Nanobody design against a glycosyltransferase from Phocaeicola coprocola

The binder covers a short β-strand and the helices on either side of it, on a glycosyltransferase family 2 protein from Phocaeicola coprocola. The target sequence may be just one domain of that protein. The binder is a 123-residue nanobody (VHH). Every structure here is a model, and every effect on binding is a computational judgment of the modelled interface, not a measurement.

Target sequence: MKLSIIVPMCNSEKYIRTCLDSLVKQDLCIDDYEIIIINYGSSDNSEEIVKEYMKQYPQILLYSQENGGQSKARNKGISLARGQYVCLVHSPYN

Starting binder: QVQLQESGGGLVQAGDSLRLSCAASGRISSTNPMGWFRQAPGKEREFVAASGWKTYYADSVKGRFTISRNNAKNTVYLQMNSLKPEDTAVYYCVAADYTIYGRGYRPSDFPYWGQGTQVTVSS

The predicted pose of the binder on its target:
Amino acid sequence: MKLSIIVPMCNSEKYIRTCLDSLVKQDLCIDDYEIIIINYGSSDNSEEIVKEYMKQYPQILLYSQENGGQSKARNKGISLARGQYVCLVHSPYN
Amino acid sequence: QVQLQESGGGLVQAGDSLRLSCAASGRISSTNPMGWFRQAPGKEREFVAASGWKTYYADSVKGRFTISRNNAKNTVYLQMNSLKPEDTAVYYCVAADYTIYGRGYRPSDFPYWGQGTQVTVSS
Repeated sequence: MKLSIIVPMCNSEKYIRTCLDSLVKQDLCIDDYEIIIINYGSSDNSEEIVKEYMKQYPQILLYSQENGGQSKARNKGISLARGQYVCLVHSPYN
Repeated sequence: QVQLQESGGGLVQAGDSLRLSCAASGRISSTNPMGWFRQAPGKEREFVAASGWKTYYADSVKGRFTISRNNAKNTVYLQMNSLKPEDTAVYYCVAADYTIYGRGYRPSDFPYWGQGTQVTVSS
């Protein structure tokens, strides 16, 4: 596992498809990277959109927790990361 | 903070059954995973089974072990049938306070661990 991509997500239904489309096009083997989505209390379609992508992209991992803020979600994602390198994705809509 | 208490371990003969129980001190939502890892002497911890959004089994126990859950009691059970000497291990109850979607569980996915209960299967 070379790369872990951390994506904190809350109420991001208008953004998350574009984000995931760009993230799944990494120039790495599927076993060399992971996309860790930390859903923290979305009330829109964000979670369902991610679940749709997970059907085709097994490198996408989804963790859903109550809304404790973006920093807690980011820290949870870092604690779950297995990659030699960690990349943090910041949502412009939170 | 969730505390986990295992029970039901012991010494049995190959082919026997055991039932492990694990009670949680705090409420765990039905989609938040509760499950079991095990560690044999000299080996790393390995996933056994978990019940949460979906139920998963390790290939080595599928068809022999059954996980079940009483959400009202915050308790998870592991029915272990057709036990083999290679099932000998310390069995740890595990839980998370978030829902995990996707493939396979790892030890790092679980913030809460019990103290473990010994299962010994003699031939």

Numbering runs sequentially along each chain, not by an antibody scheme. At the start, the binder's CDR3 loop lies along the target strand from L62 to Q65, between a helix bearing E47, K51 and M54 and another bearing K76 and L80. Each candidate adds binder mutations to the parent sequence, the best design so far, and is compared with it.

With T99G/S108D, predicted affinity slips. Binder T99 forms a backbone hydrogen bond with target S64, and S108 only grazes target L80, but the candidate has no reliable pose. Glycine could keep that bond yet may loosen the loop, while aspartate brings charge near a leucine. Either could be responsible.

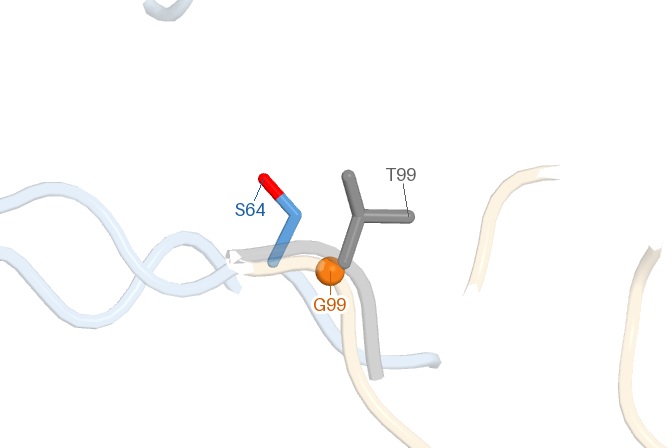
T99G near target S64, with the old side chain gray, the new one orange and target residues blue. Each close-up shows one of several predicted models, with close polar atoms joined by dashes; only those that persist from model to model count as bonds in the text.

W53Y, in CDR2, neither helps nor hurts modelled binding. Neither aromatic side chain makes lasting contact with the target, and the parent sequence stays.

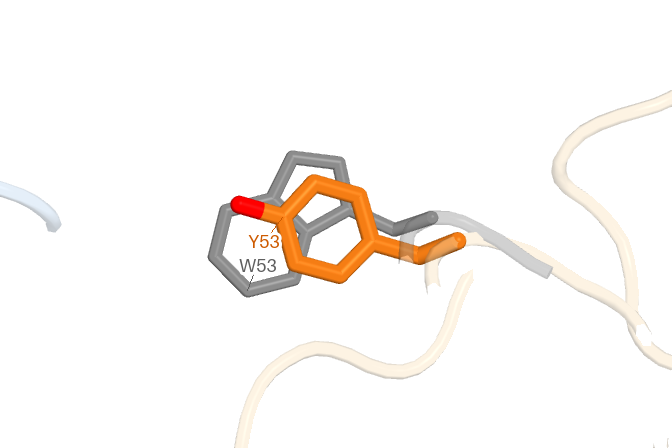
W53Y, with no target residue close enough to draw.

Calculations indicate that Y101E/R103S disfavors complex formation. Binder Y101 rests on target E47, K51, M54 and L62 and pairs its backbone with L62, whereas R103 has no consistent partner. No dependable pose remains. Losing the ring and placing an acid near target E47 may be the cause, though the mutations are not separated.

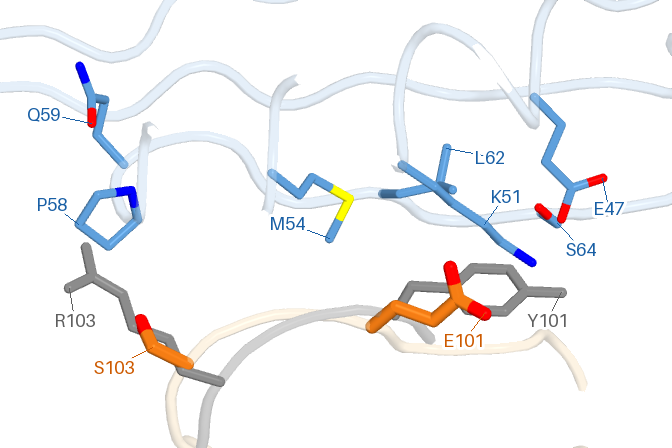
Y101E/R103S with target E47, K51, M54, L62 and S64.

If G102F is tested, it should come out ahead of the parent sequence. The glycine only brushes target M54, while phenylalanine lies against target L61 and Y63, and binder Y101 gains contact with target S64. Covering this hydrophobic patch plausibly explains the gain. G102F is carried forward.

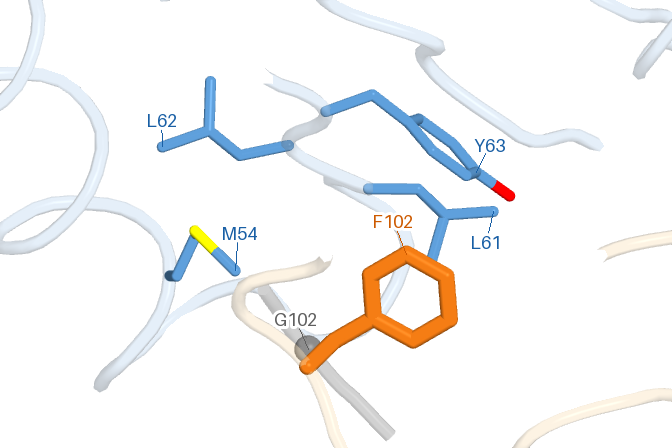
G102F with target M54, L61, L62 and Y63.

Where Y98L is made, predicted affinity drops sharply. The tyrosine sits against target Y63, Q65 and K76, and with leucine the model cannot place the binder with confidence. In this parent sequence, the smaller side chain may be too little to hold that end of the loop.

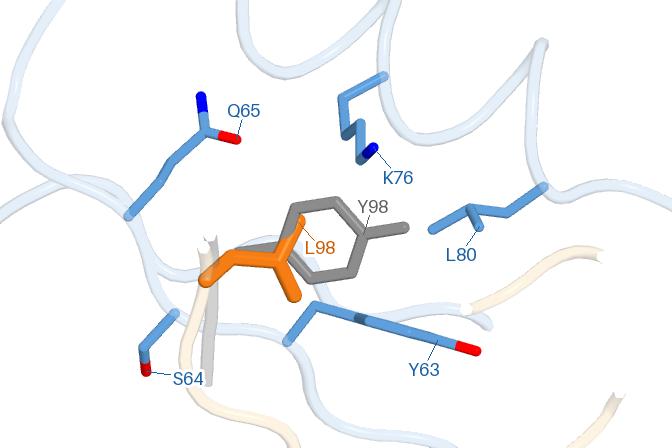
Y98L with target Y63, Q65 and K76.

R106K/D109G badly hurts computed binding. Binder R106 forms a salt bridge with target E34, hydrogen-bonds to target Y63 and leans on target R82 despite their like charges. Binder D109 also touches and hydrogen-bonds to Y63. The candidate has no settled pose, perhaps because lysine offers fewer hydrogen-bonding options and glycine has no side chain. The blame cannot be divided between them.

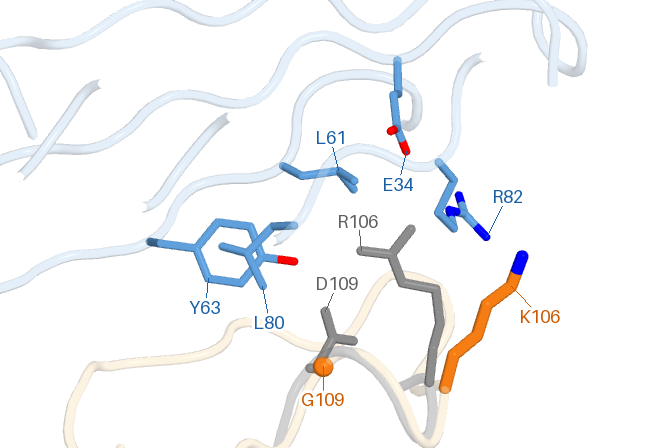
R106K/D109G laid onto the earlier pose, with target E34, Y63 and R82.

D109R is calculated to work against complex formation, and its pose is uncertain. The aspartate's hydrogen bond to target Y63 probably depends on a short acceptor side chain. Arginine is a long donor, and adds positive charge near target R82 and binder R106.

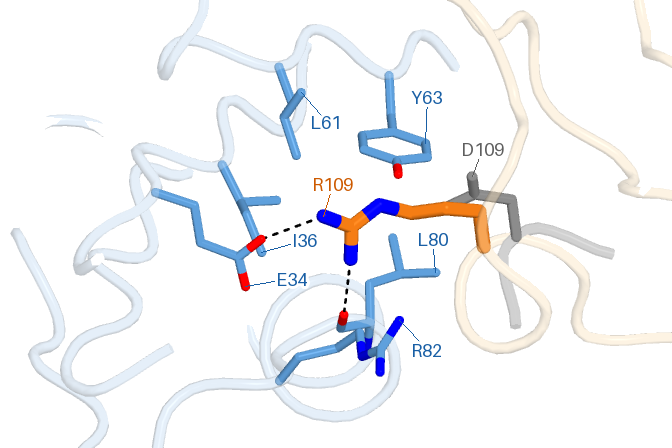
D109R with target E34, Y63, L80 and R82.

Y101L should finish far behind the parent sequence. Here the tyrosine hydrogen-bonds to target E47 and contacts target K51, L62 and S64, while the leucine version finds no convincing pose. Hydrophobicity alone seems insufficient without the ring's reach and polar tip.

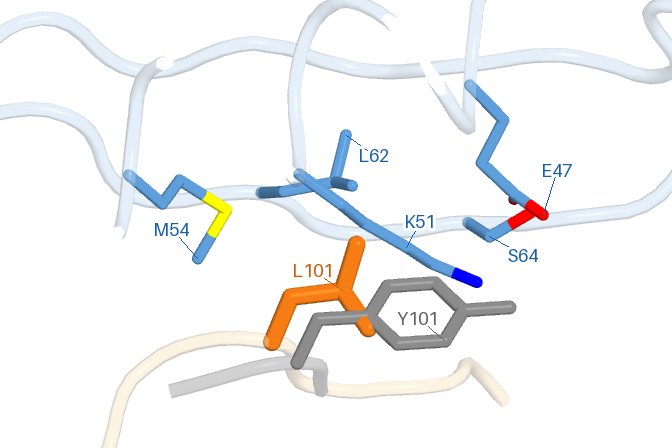
Y101L laid onto the earlier pose, with target E47, K51, L62 and S64.

With F102L, expected affinity falls steeply and the binder's placement becomes unclear. Leucine may fit target L61 and Y63 less well than the flat ring does. Lost bulk cannot be the whole explanation, since the starting binder holds a pose with glycine here.

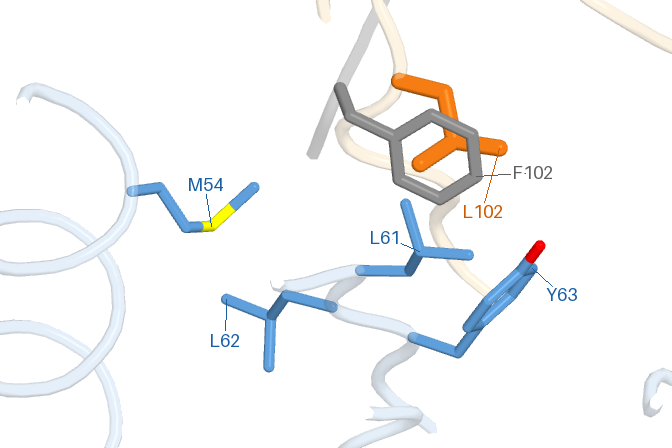
F102L with target L61, L62 and Y63.

Y98P greatly weakens modelled binding and leaves no trustworthy pose. Proline removes the ring that meets target Y63, Q65 and K76. It also constrains the backbone beside binder T99, which may disturb that residue's pairing with the target strand.

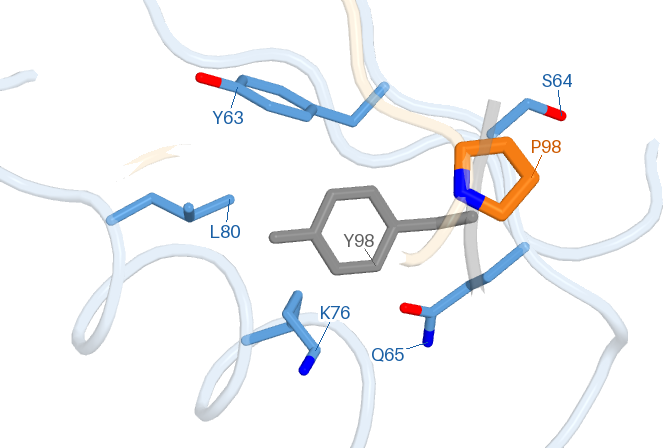
Y98P laid onto the earlier pose, with target Y63, S64, Q65 and K76.

W53Y, now on a parent sequence carrying F102, is calculated to favor complex formation. Both rings merely skim target K51, and binder D109 loses some contact with target Y63, so the contacts do not explain the gain. W53Y is carried forward.

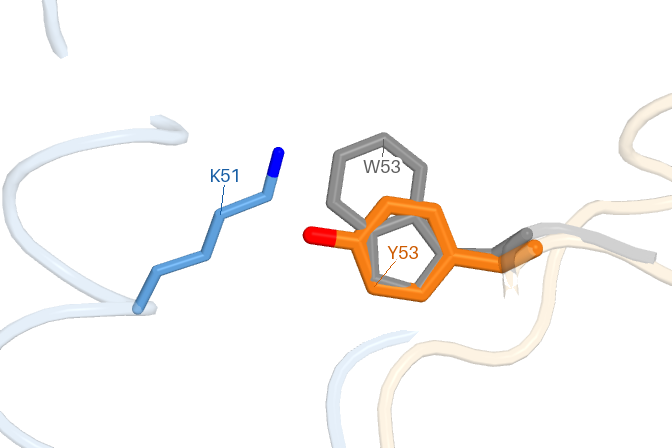
W53Y with target K51.

If Y98L/F102G is tested, it should beat the parent sequence. Binder L98 meets target Y63, Q65 and K76, where this parent's tyrosine reaches Y63 and K76. Glycine gives up the phenylalanine's contacts with target L61, L62 and Y63, and binder Y101 loses its hydrogen bond to target E47. In exchange, binder D97 gains a salt bridge with target K76, and binder T99 settles against target S64.

The loop may seat differently with both side chains smaller. Y98L alone fares very poorly in the model alongside W53 and F102, so its value appears to depend on the surrounding sequence. Both mutations are carried forward, restoring the original G102.

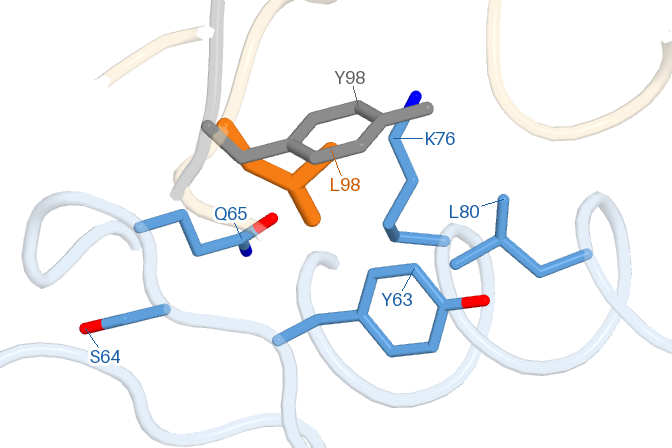
Y98L with target Y63, S64, Q65 and K76.

Where I100F/S108E is made, predicted affinity declines. Binder F100 adds target L61 to the isoleucine's contact with target Y63, and E108 lies against target R82, which the serine scarcely reaches. However, binder T99 loses its close fit to target S64. The larger residues may shift the loop along the strand, though neither is tested alone.

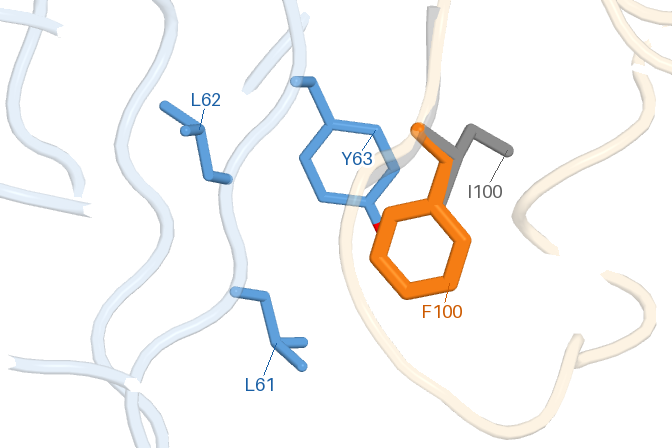
I100F with target L61, L62 and Y63.

P111A makes little difference to computed binding. Neither residue keeps contact with the target, and the loop apparently tolerates losing the proline. The mutation is not kept.

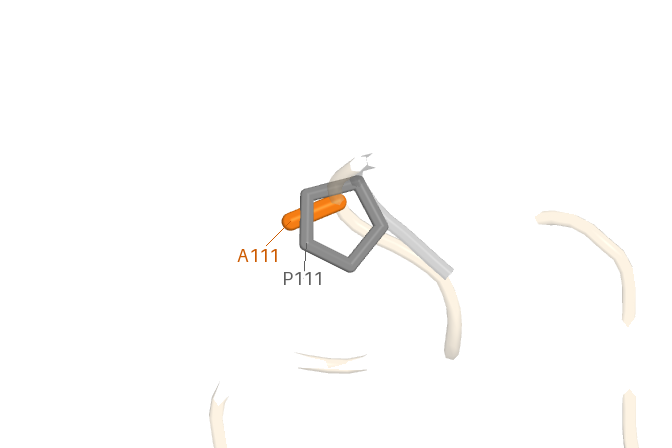
P111A, with no target residue within drawing range.

Calculations indicate that A96S is neutral toward complex formation, and it is not kept either. Neither side chain engages the target. Binder T99 again loses its close fit to target S64, so that loss alone need not be costly.

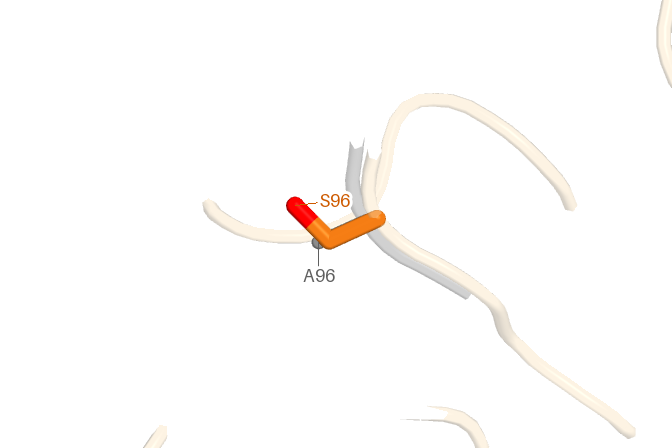
A96S, with no target residue near enough to show.

T55N/L98Y is expected to land far behind the parent sequence. Binder position 55 stays clear of the target, and Y98 touches the same target residues as leucine: Y63, Q65 and K76. Binder R103 picks up target L61, while T99 eases away from target S64. These shifts hardly explain so large a loss. The result fits a preference for L98 in this setting, but T55N may contribute.

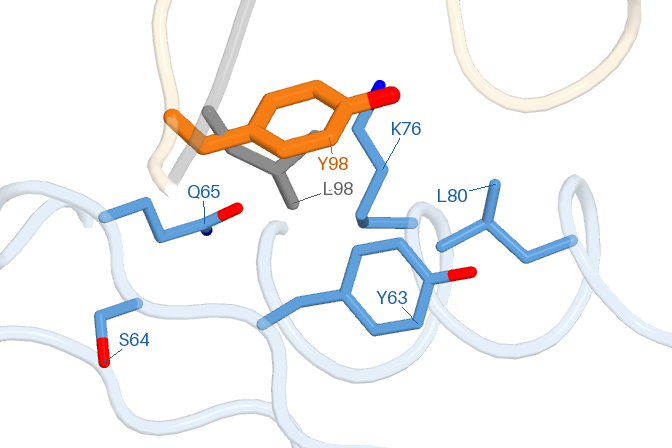
L98Y with target Y63, S64, Q65 and K76.

With D97Q, modelled affinity falls. The aspartate's salt bridge with target K76 disappears, neutral glutamine finds no regular partner, and binder T99 fits less closely against target S64. The missing charge pair is the likeliest cause.

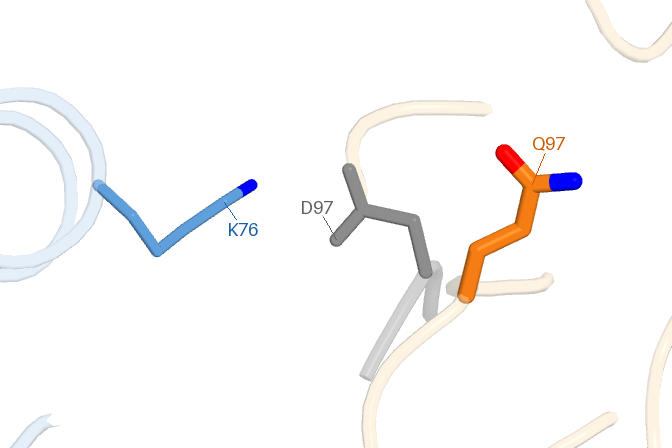
D97Q with target K76.

T99H/Y101Q severely hurts predicted binding, leaving no credible pose. It replaces both binder residues that pair with the target backbone, at S64 and L62. Histidine lacks threonine's strand-friendly branching, and glutamine lacks the ring that covers target E47 and K51. Either change could unseat the loop.

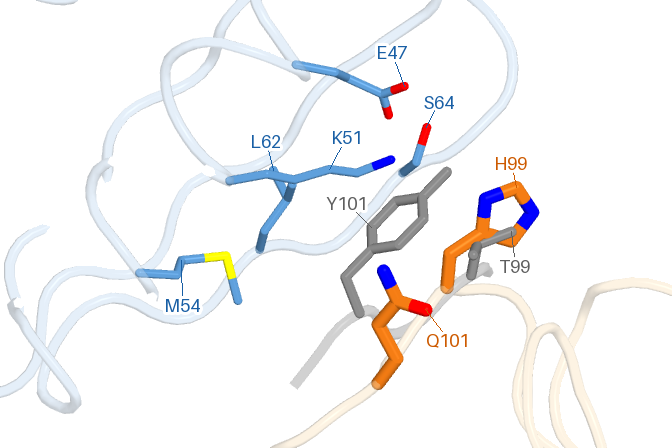
T99H/Y101Q laid onto the earlier pose, with target E47, K51, L62 and S64.

D109W is calculated to disfavor complex formation strongly, and the model settles on no clear pose. Tryptophan cannot accept the aspartate's hydrogen bond from target Y63 and may crowd the site. As with the other replacements here, the short acidic group is gone.

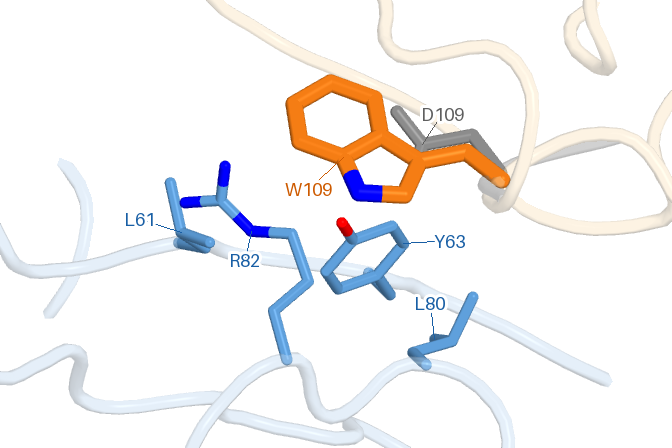
D109W laid onto the earlier pose, with target L61, Y63, L80 and R82.

The best design overall comes from the Y98L/F102G candidate and differs from the start only by W53Y/Y98L. It is predicted to bind far better than the starting binder, with moderate confidence in the modelled interface.

Final binder: QVQLQESGGGLVQAGDSLRLSCAASGRISSTNPMGWFRQAPGKEREFVAASGYKTYYADSVKGRFTISRNNAKNTVYLQMNSLKPEDTAVYYCVAADLTIYGRGYRPSDFPYWGQGTQVTVSS

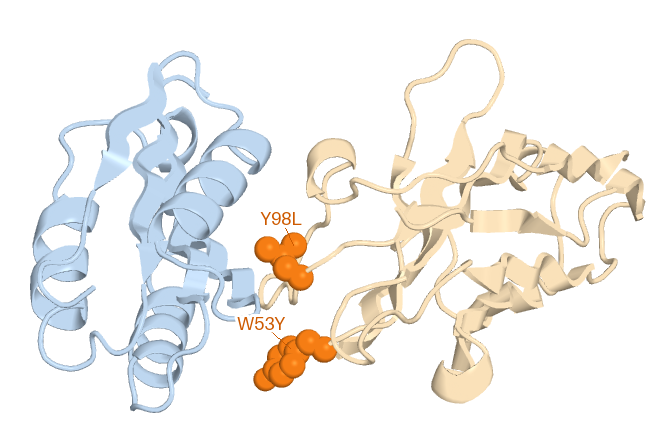
The final complex, with the target pale blue, the binder pale orange and side chains that differ from the start as orange spheres.

The predictions favor a CDR3 that pairs with the target strand, through the backbones of binder T99 and Y101, and surrounds target Y63 with binder L98, I100 and D109. They favor tyrosine at binder position 101 to cover target E47, K51 and L62, a short acid at 109 to hydrogen-bond with target Y63, and another at 97 to pair with target K76. Binder R106 also remains at the interface, against target R82, though its own contribution is never isolated.

Binder positions 98 and 102 are best chosen together. With Y53 present, the models prefer leucine and glycine there to tyrosine and phenylalanine, while binder positions 96 and 111 tolerate the small changes tried. The predictions argue against proline at 98, leucine at 102, removing the ring at 101, neutralizing 97, or putting a large or positive residue at 109.